Designing a minibinder against coenzyme A pyrophosphatase

The binder covers a largely hydrophobic surface of coenzyme A pyrophosphatase from a Chloroflexota bacterium, formed by several strands, their adjoining loops and the C-terminal helix. All structures and binding effects here are predicted by computation; none is measured in a laboratory.

Target: MKHEAKGSSPPAAVSVLFNVTNGEPCVLMIKRAETLRNHSGQWAFPGGMIEESDDSAMHAALRETNEELGIRPSDIDIWCEMPPVDTSTGFKVWPYAGRLTDEVNITPHVAEVADVVNVPVRVFVDQVSRRSITVIRNGTTRKLDAYAYEDRIIWGASARIINNTIDIVMNPA

Starting binder, 76 residues in three helices: DDEDEEKYLKKVIALVLEIIFRIYAKIKKNSGDKSKKKEYKKIMKKLLKLLTKAEEGKNPKELLEEVKEIKDEFKK

Backbone model:
């Protein structure tokens, strides 16, 4: 399967990783390091650019998750590819849904990852119909999809992936 | 004991989510088959009910067996 976007930035792949914390389903999210060139300080799913050496977009998602968090591919059970999303910078992101095996150790690579959080799926379900943020760009008001969890704001491509995650969980059609 | 029940609860939740996403993949693959789509929606309603029961702490070992049966039928 070909996952390249011609004439634009290379495509990326991310891992949407479920776990069970405090008796409820959660997804693993990271805060990108403030020193990174792109999307610094944003909350996102683990993942990164697909490289020519990757066997697939799924391989790229697993490789990047290992690099960022020290999670081995053998500790991840991928279930399916989710719908891709476009970023505001013009490249495609290919998400892969799956789960972490129990009792995995997460070792964030501090040069790439500023923070790690498990976000309860209920937080997203409670907000999916009501949350947006209002921004002003070039004198024009825009509403962007966003999710809040405590003092964290998740928006952009990550919010669109969350929209698709909730659609799958609640209305798989 | 409580630790065993927590383990069963985790397995129920994880397995329900797995089946949901695998159903999504099958619906995408068979998008023109209305009979299959209706069958999958019935399974989804059943899975969501089981997830609710699990989150309420009701009989997680029995719920796990129900979810496993659904997975086995779905693979056929």
């Amino acid at each position: 399967m070909k996952h390249e976007a011609k004439g634009s930035s290379p495509p990326a792949a991310v891992s949407v990783l479920f776990n069970v914390t405090n008796g409820e389903p959660c997804v693993l999210m990271i805060k990108r390091a403030e020193t990174l060139r792109n999307h610094s300080g944003q909350w996102a799913f683990p993942g990164g650019m697909i490289e020519e050496s990757d066997d697939s977009a799924m391989h790229a998602a697993l490789r990047e998750t290992n690099e960022e968090l020290g999670i081995r591919p053998s500790d991840i059970d991928i279930w399916c590819e989710m719908p891709p999303v476009d970023t505001s910078t013009g490249f495609k992101v290919w998400p892969y849904a799956g789960r972490l095996t129990d009792e995995v150790n997460i070792t964030p690579h501090v040069a790439e990852v500023a923070d790690v959080v498990n976000v309860p799926v209920r937080v997203f379900v409670d907000q999916v119909s009501r949350r947006s943020i209002t921004v002003i760009r070039n004198g024009t008001t825009r509403k962007l999809d966003a999710y809040a969890y405590e003092d964290r704001i998740i928006w952009g491509a990550s919010a669109r992936i969350i929209n698709n995650t909730i659609d799958i969980v609640m209305n798989p059609a | 004991d409580d630790e065993d029940e927590e383990k069963y609860l985790k397995k129920v939740i994880a397995l329900v989510l797995e089946i949901i996403f695998r159903i999504y993949a099958k619906i995408k693959k068979n998008s023109g088959d209305k009979s299959k789509k209706k069958e999958y929606k019935k399974i989804m309603k059943k899975l969501l009910k089981l997830l609710t029961k699990a989150e309420e702490g009701k009989n997680p070992k029995e719920l796990l067996e129900e979810v496993k049966e659904i997975k086995d039928e779905f693979k056929k």

Each variant is compared with the template, the best design so far. Changed residues always belong to the binder.

1. On helix 1, Lys10 touches target Val20, Glu18 target Trp79 and Ile20 target Ile168; on helix 2, Lys37 meets target Ala173. What follows from arginine in place of both lysines, aspartate in place of Glu18 and glutamine in place of Ile20? Prediction: Binding is greatly reduced. Asp18 hydrogen-bonds to target Trp79 and Gln20 to the target Val169 backbone, while Arg37 loses contact. The new bonds may not repay the lost hydrophobic packing.

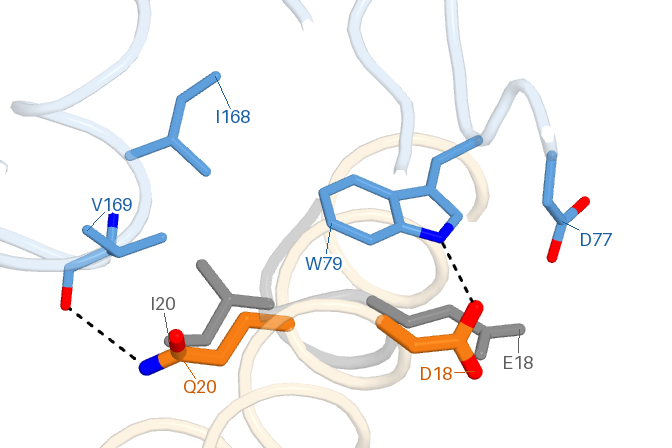
Aspartate 18 and glutamine 20 near target Asp77, Trp79, Ile168 and Val169, with old side chains gray, new ones orange and target residues blue. Only one of the repeated predictions is pictured each time, with dashes for its possible hydrogen bonds; the description keeps to bonds found in a majority of the models.

2. Ala14 on helix 1 grazes target Val20, Trp79 and Arg99, and Glu55 on helix 2 grazes target Pro25. What does methionine in place of Ala14 do, with leucine in place of Glu55? Prediction: Binding is greatly improved, and this variant becomes the template. Met14 rests against target Phe18, Asn19, Val20, Trp79 and Arg99, and Leu55 against target Glu24 and Pro25. The pair probably buries nonpolar surface that was poorly covered.

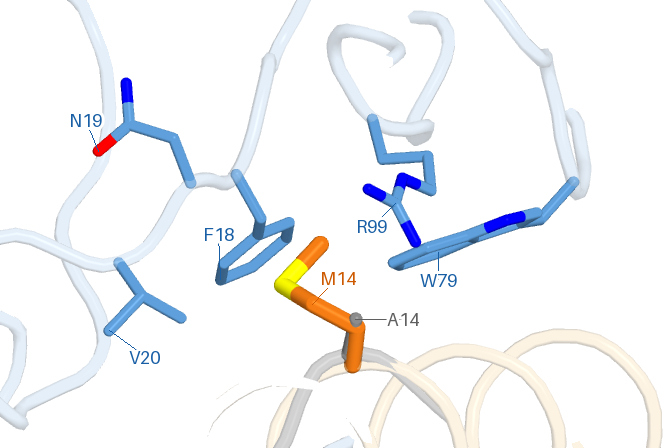
Methionine in place of Ala14, with target Phe18, Asn19, Val20, Trp79 and Arg99.

3. Leu17 contacts target Phe18, Trp79 and Val169; Tyr24, target Pro83 and Ile168; Ala25, target Cys80 faintly; and Leu48, target Met170. How do tryptophan in place of Leu17, threonine in place of Tyr24, leucine in place of Ala25 and valine in place of Leu48 fare? Prediction: They are expected to weaken binding sharply. Trp17 additionally reaches target Pro25 and Val121, but Thr24 loses Pro83 and Val48 loses Met170. Tryptophan may crowd the centre while the smaller residues leave gaps.

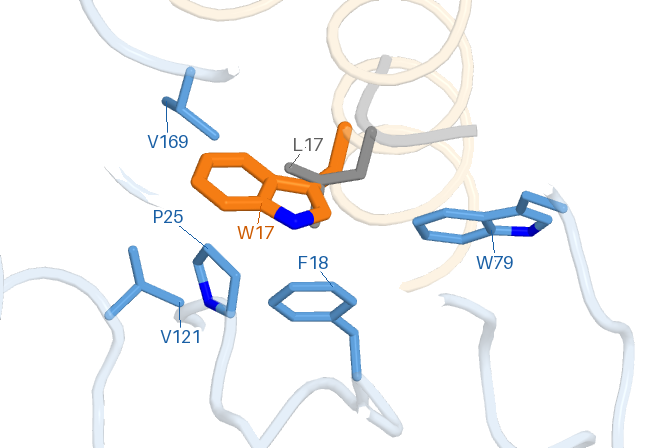
Tryptophan in place of Leu17, with target Phe18, Pro25, Trp79, Val121 and Val169.

4. Met14 spans the target strands around Phe18 and Trp79, and Ala25 brushes target Cys80. What about tyrosine in place of Met14 and methionine in place of Ala25? Prediction: Binding is essentially unchanged, so the template stays. Tyr14 gives up target Phe18 and Trp79 but hydrogen-bonds to the target Val20 backbone, and Met25 leans on Cys80. Gains and losses may cancel.

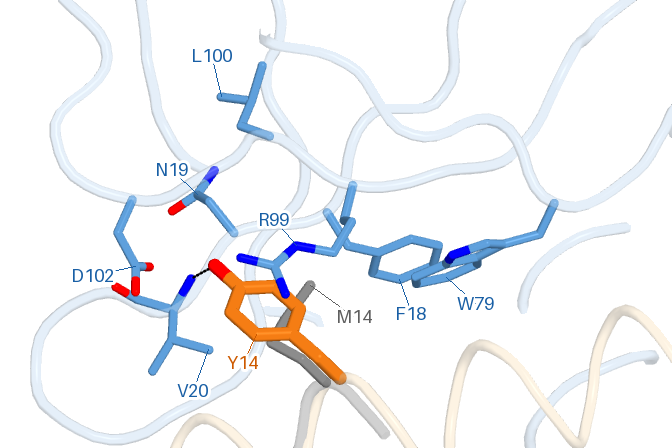
Tyrosine in place of Met14, with target Phe18, Val20, Trp79 and Arg99.

5. Leu9 touches target Gly23, and Arg22 touches target Trp79 and forms a salt bridge with target Asp77. Thr52 and Pro60 make no lasting contact. What comes of lysine in place of Leu9 and Arg22, isoleucine in place of Thr52 and histidine in place of Pro60? Prediction: Binding is improved, and all four changes enter the template. Lys9 hydrogen-bonds to the Gly23 backbone, Lys22 keeps Trp79 without the salt bridge, and the other two stay off the target. The new bond may help, but no change is isolated.

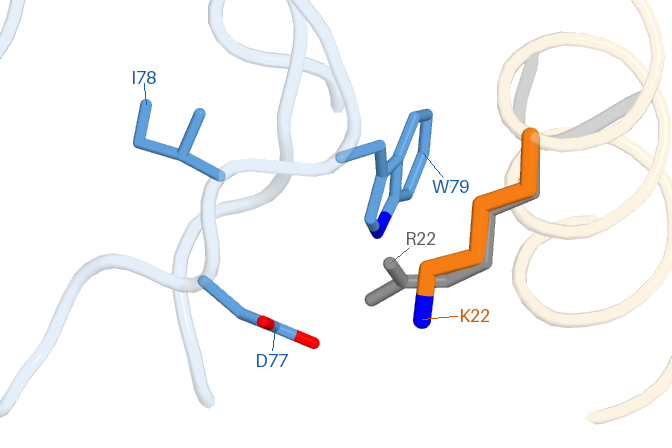
Lysine in place of Arg22, with target Asp77, Ile78 and Trp79.

6. Glu6 skims target Gly23, Leu17 lies against target Phe18, Trp79 and Val169, Glu18 sits near target Asp77, and Leu55 covers target Pro25. What happens with isoleucine in place of Glu6, lysine in place of Leu17, glutamine in place of Glu18 and proline in place of Leu55? Prediction: Binding is severely reduced, and the binder cannot be placed reliably. Lysine would bury a charge among hydrophobic residues, and proline may disrupt helix 2.

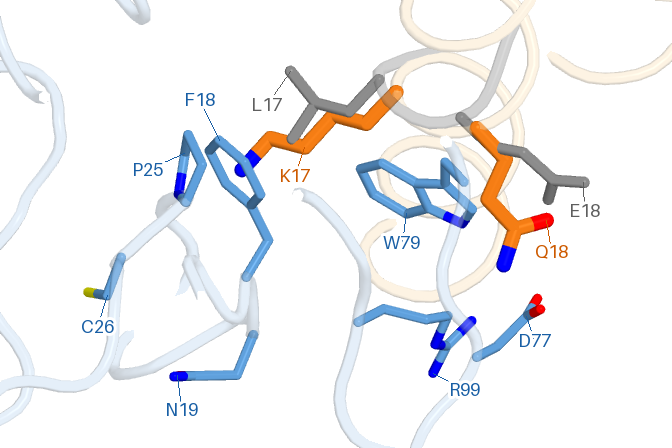
Lysine 17 and glutamine 18, overlaid on the template's pose, with target Phe18, Asp77 and Trp79.

7. Val12 has no stable target partner, while Met44 on helix 2 touches target Pro172. Does threonine in place of Val12, with lysine in place of Met44, matter? Prediction: Binding stays about level. Thr12 remains out of contact; Lys44 meets target Val169 and hydrogen-bonds to the backbone of target Ile168 and Asn171. Backbone carbonyls at a helix end suit a positive side chain, perhaps offsetting the lost proline contact.

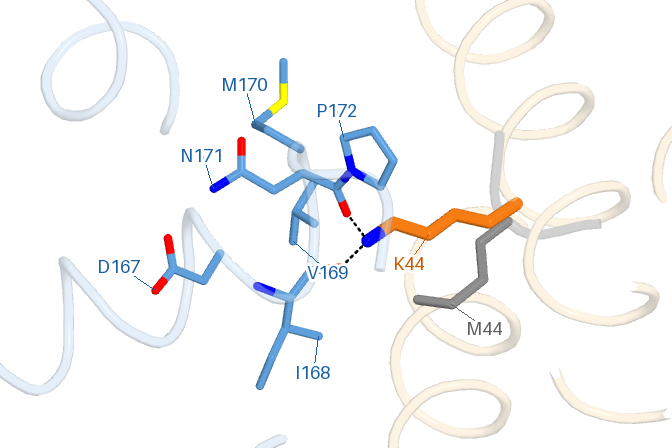
Lysine in place of Met44, with target Ile168, Val169, Asn171 and Pro172.

8. Ile13 touches target Val20 and Pro25, Leu17 and Glu18 both touch target Trp79, and Met44 touches target Pro172. What of methionine in place of Ile13, arginine in place of Leu17, lysine in place of Glu18 and tyrosine in place of Met44? Prediction: The variant is expected to bind far more weakly, and no dependable arrangement emerges. As in variant 6, a charge at hydrophobic position 17 is a likely cause, though not a proven one.

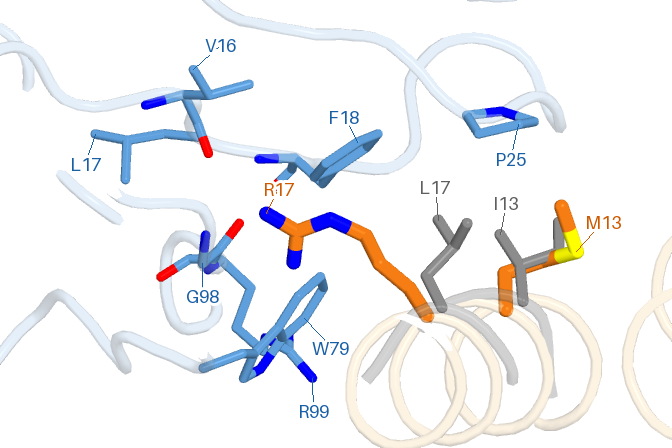
Arginine 17 and methionine 13, overlaid on the template's pose, with target Phe18, Pro25 and Trp79.

9. Met14 now contacts target Phe18, Asn19, Val20 and Arg99; Glu6 skims target Gly23; Lys58 and Asp72 lack partners. What results from alanine in place of Glu6, isoleucine in place of Met14, glutamate in place of Lys58 and lysine in place of Asp72? Prediction: Binding is about the same. Ile14 keeps methionine's contacts, suggesting that another sizeable hydrophobic residue serves, and the rest stay clear of the target.

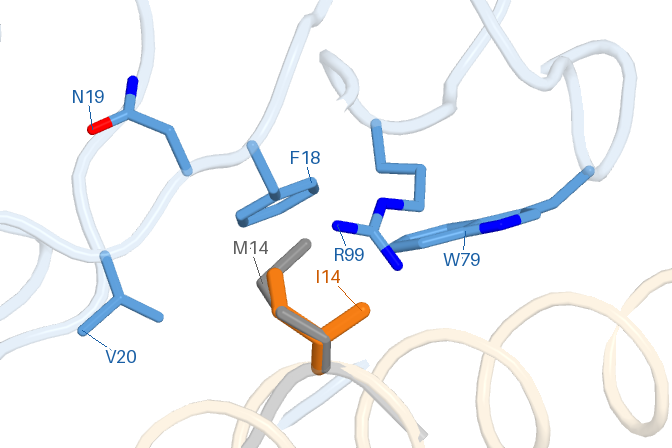
Isoleucine in place of Met14, with target Phe18, Asn19, Val20 and Arg99.

10. Glu65 and Lys75 on helix 3 do not engage the target. What is the effect of lysine in place of Glu65 and asparagine in place of Lys75? Prediction: Binding is effectively unchanged, probably because neither new residue reaches the interface.

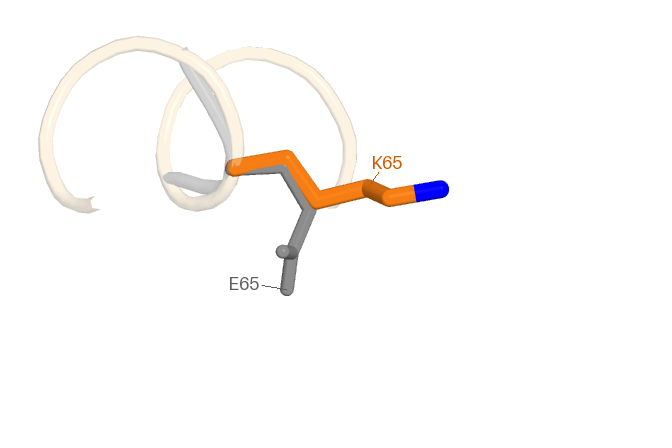
Lysine in place of Glu65, with no target residue near enough to draw.

11. Lys9 hydrogen-bonds to target Gly23, while Lys10 touches target Val20 and pairs with target Asp102. How does asparagine in place of Lys9 fare, with glutamate in place of Lys10? Prediction: The pair is expected to weaken binding. Asn9 loses contact, and Glu10 lies against target Val20, Gly23 and Pro25 with no salt bridge. An acid may be unwelcome near Asp102.

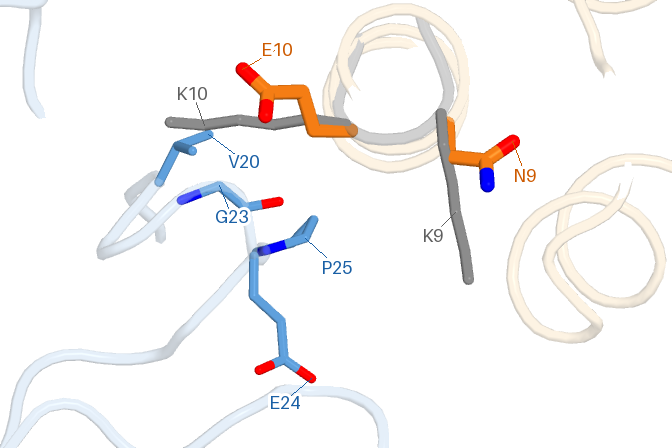
Glutamate 10 and asparagine 9, with the template overlaid on the new pose, near target Val20, Gly23, Glu24 and Pro25.

12. Lys10 and Met14 both touch target Val20, Tyr24 covers target Pro83 and Ile168, and Met44 meets target Pro172. What follows from tryptophan in place of Lys10, glutamate in place of Met14, methionine in place of Tyr24 and valine in place of Met44? Prediction: Binding falls steeply, and the binder's position is uncertain. A charge at 14, where methionine, isoleucine and tyrosine are tolerated, is one plausible cause.

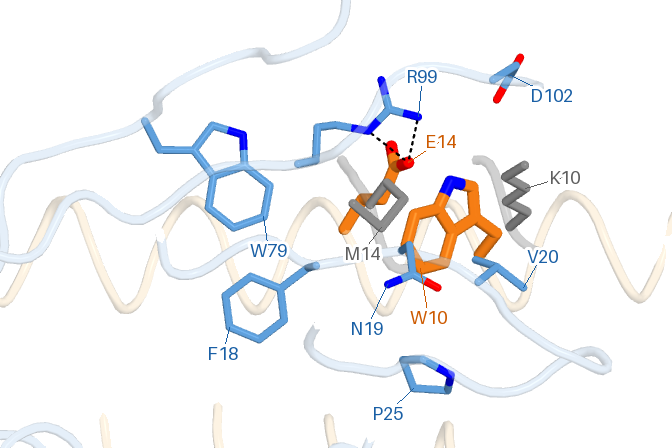
Glutamate 14 and tryptophan 10, with target Phe18, Val20, Arg99 and Asp102.

13. Lys9 bonds to target Gly23, Ile13 touches target Val20 and Pro25, Tyr24 covers target Pro83 and Ile168, and Leu51 brushes target Val169. What about leucine in place of Lys9, valine in place of Ile13, lysine in place of Tyr24 and isoleucine in place of Leu51? Prediction: Binding is reduced. Val13 keeps its partners, Leu9 loses the hydrogen bond and Ile51 loses contact. Lys24 bonds to the backbone of target Asp167 and Asn171 but leaves Pro83, which a ring may cover better.

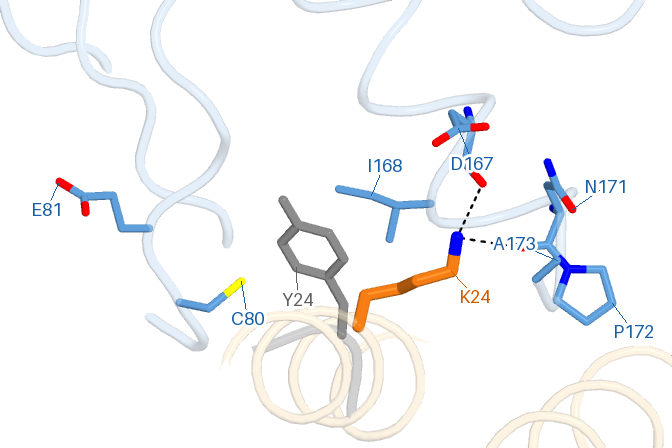
Lysine in place of Tyr24, with target Asp167, Ile168 and Asn171.

14. Phe21 nestles among target Phe18, Trp79, Cys80, Met82, Ala97, Ile168 and Val169. Glu18 touches target Trp79, while Ile20 and Tyr24 touch target Ile168. What comes of proline in place of Glu18, aspartate in place of Ile20, isoleucine in place of Phe21 and phenylalanine in place of Tyr24? Prediction: Binding is drastically reduced, with no trustworthy model of the complex. Proline could kink helix 1, aspartate puts charge against nonpolar surface, and isoleucine may underfill the pocket.

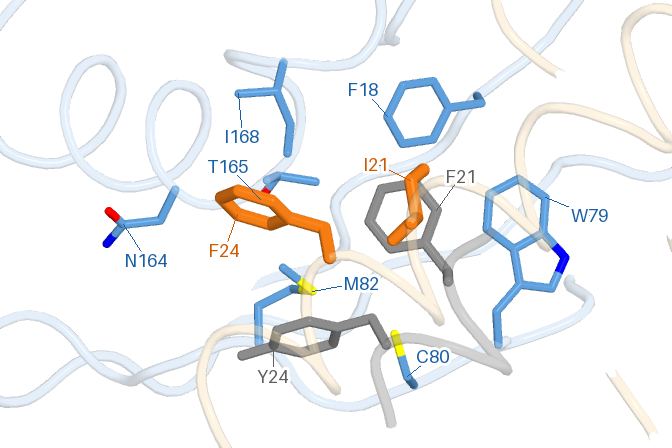
Isoleucine 21 and phenylalanine 24, with target Phe18, Trp79, Met82 and Ile168.

15. Met44 touches target Pro172, and Leu64 on helix 3 is off the interface. What does lysine in place of Met44 do, with phenylalanine in place of Leu64? Prediction: Binding shows no clear change. Lys44 again meets target Val169 and bonds to the target Ile168 backbone, apparently an even trade, while Phe64 makes no contact.

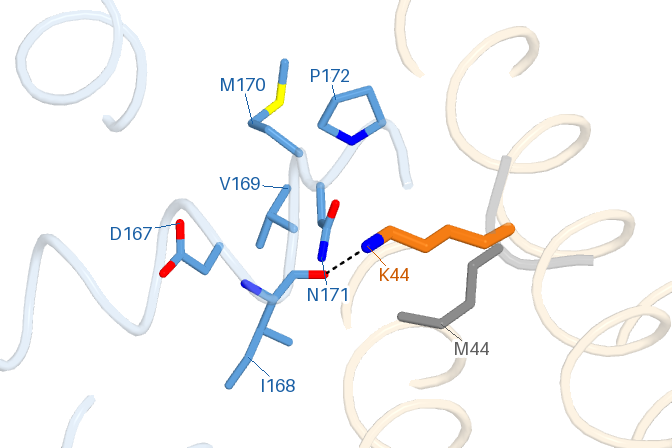
Lysine in place of Met44, with target Ile168, Val169 and Pro172.

16. Lys10 pairs with target Asp102, and Met44 touches target Pro172. What happens with alanine in place of Lys10 and lysine in place of Met44? Prediction: Binding holds roughly steady. Ala10 touches target Val20 and Pro25, and Lys44 bonds to the backbone of target Ile168 and Asn171. The salt bridge and the bond from Lys9 to target Gly23 both vanish, so neither appears essential.

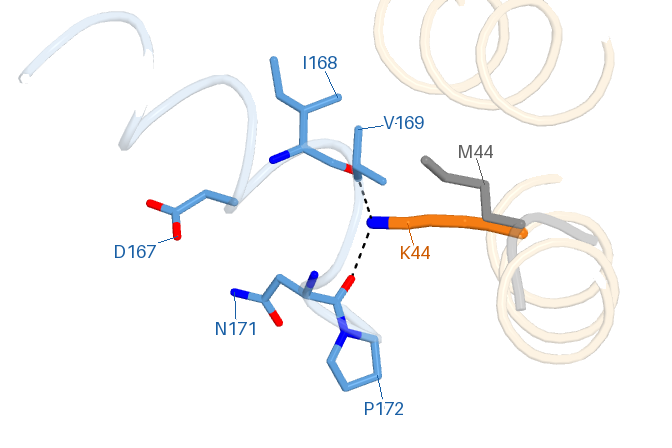
Lysine in place of Met44, with target Ile168, Asn171 and Pro172.

17. Lys10 meets target Val20 and Asp102, Phe21 fills its pocket, Lys22 touches target Trp79, and Lys45 grazes target Pro172. How do valine in place of Lys10, tyrosine in place of Phe21 and tryptophan in place of Lys22 and Lys45 fare? Prediction: Binding is largely unchanged. Tyr21 keeps most pocket contacts and hydrogen-bonds to the target Thr165 backbone, suggesting that either ring fits. Val10 retains Val20, Trp22 loses contact and Trp45 rests on Pro172.

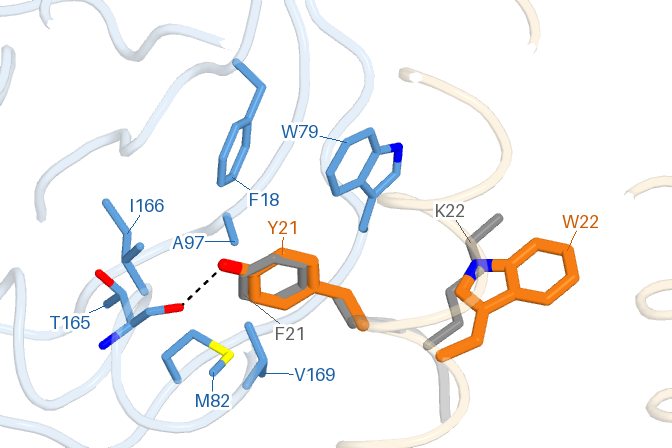
Tyrosine 21 and tryptophan 22, with target Phe18, Trp79, Met82 and Thr165.

The best design is variant 5, which carries Met14 and Leu55 from variant 2 plus Lys9, Lys22, Ile52 and His60. It is predicted to bind far better than the start, with a confidently modelled interface.

Final binder: DDEDEEKYKKKVIMLVLEIIFKIYAKIKKNSGDKSKKKEYKKIMKKLLKLLIKALEGKNHKELLEEVKEIKDEFKK

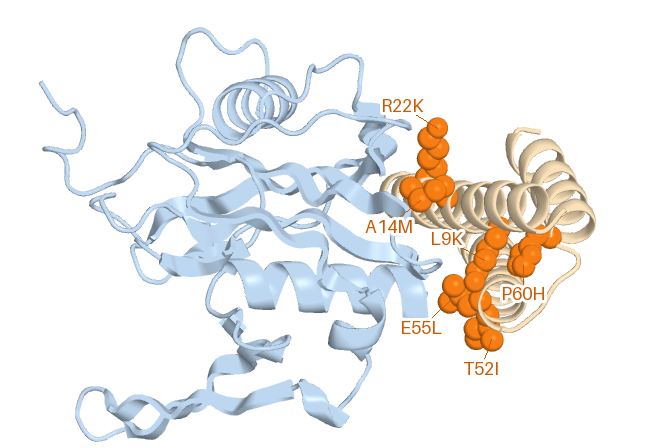
The final complex, with the target pale blue, the binder pale orange and side chains differing from the start as orange spheres.

For this target, the predictions favor a hydrophobic face on binder helix 1: phenylalanine or tyrosine at 21 in the pocket by target Phe18, Trp79 and Met82, leucine at 17 beside it, and methionine, isoleucine or tyrosine at 14 over target Val20. The best design also sets Ile13 and Leu55 against target Pro25, Ile20 and Tyr24 against target Ile168, and Leu48 against target Met170. The edges seem more forgiving, accepting lysine, alanine or valine at 10 and methionine or lysine at 44.

The predictions argue against charge at 14 or 17, tryptophan at 17, polar residues at 20, losing the ring at 21 or 24, an acid at 10 and proline within the contacting helices. Each warning comes from combined changes and so remains an inference.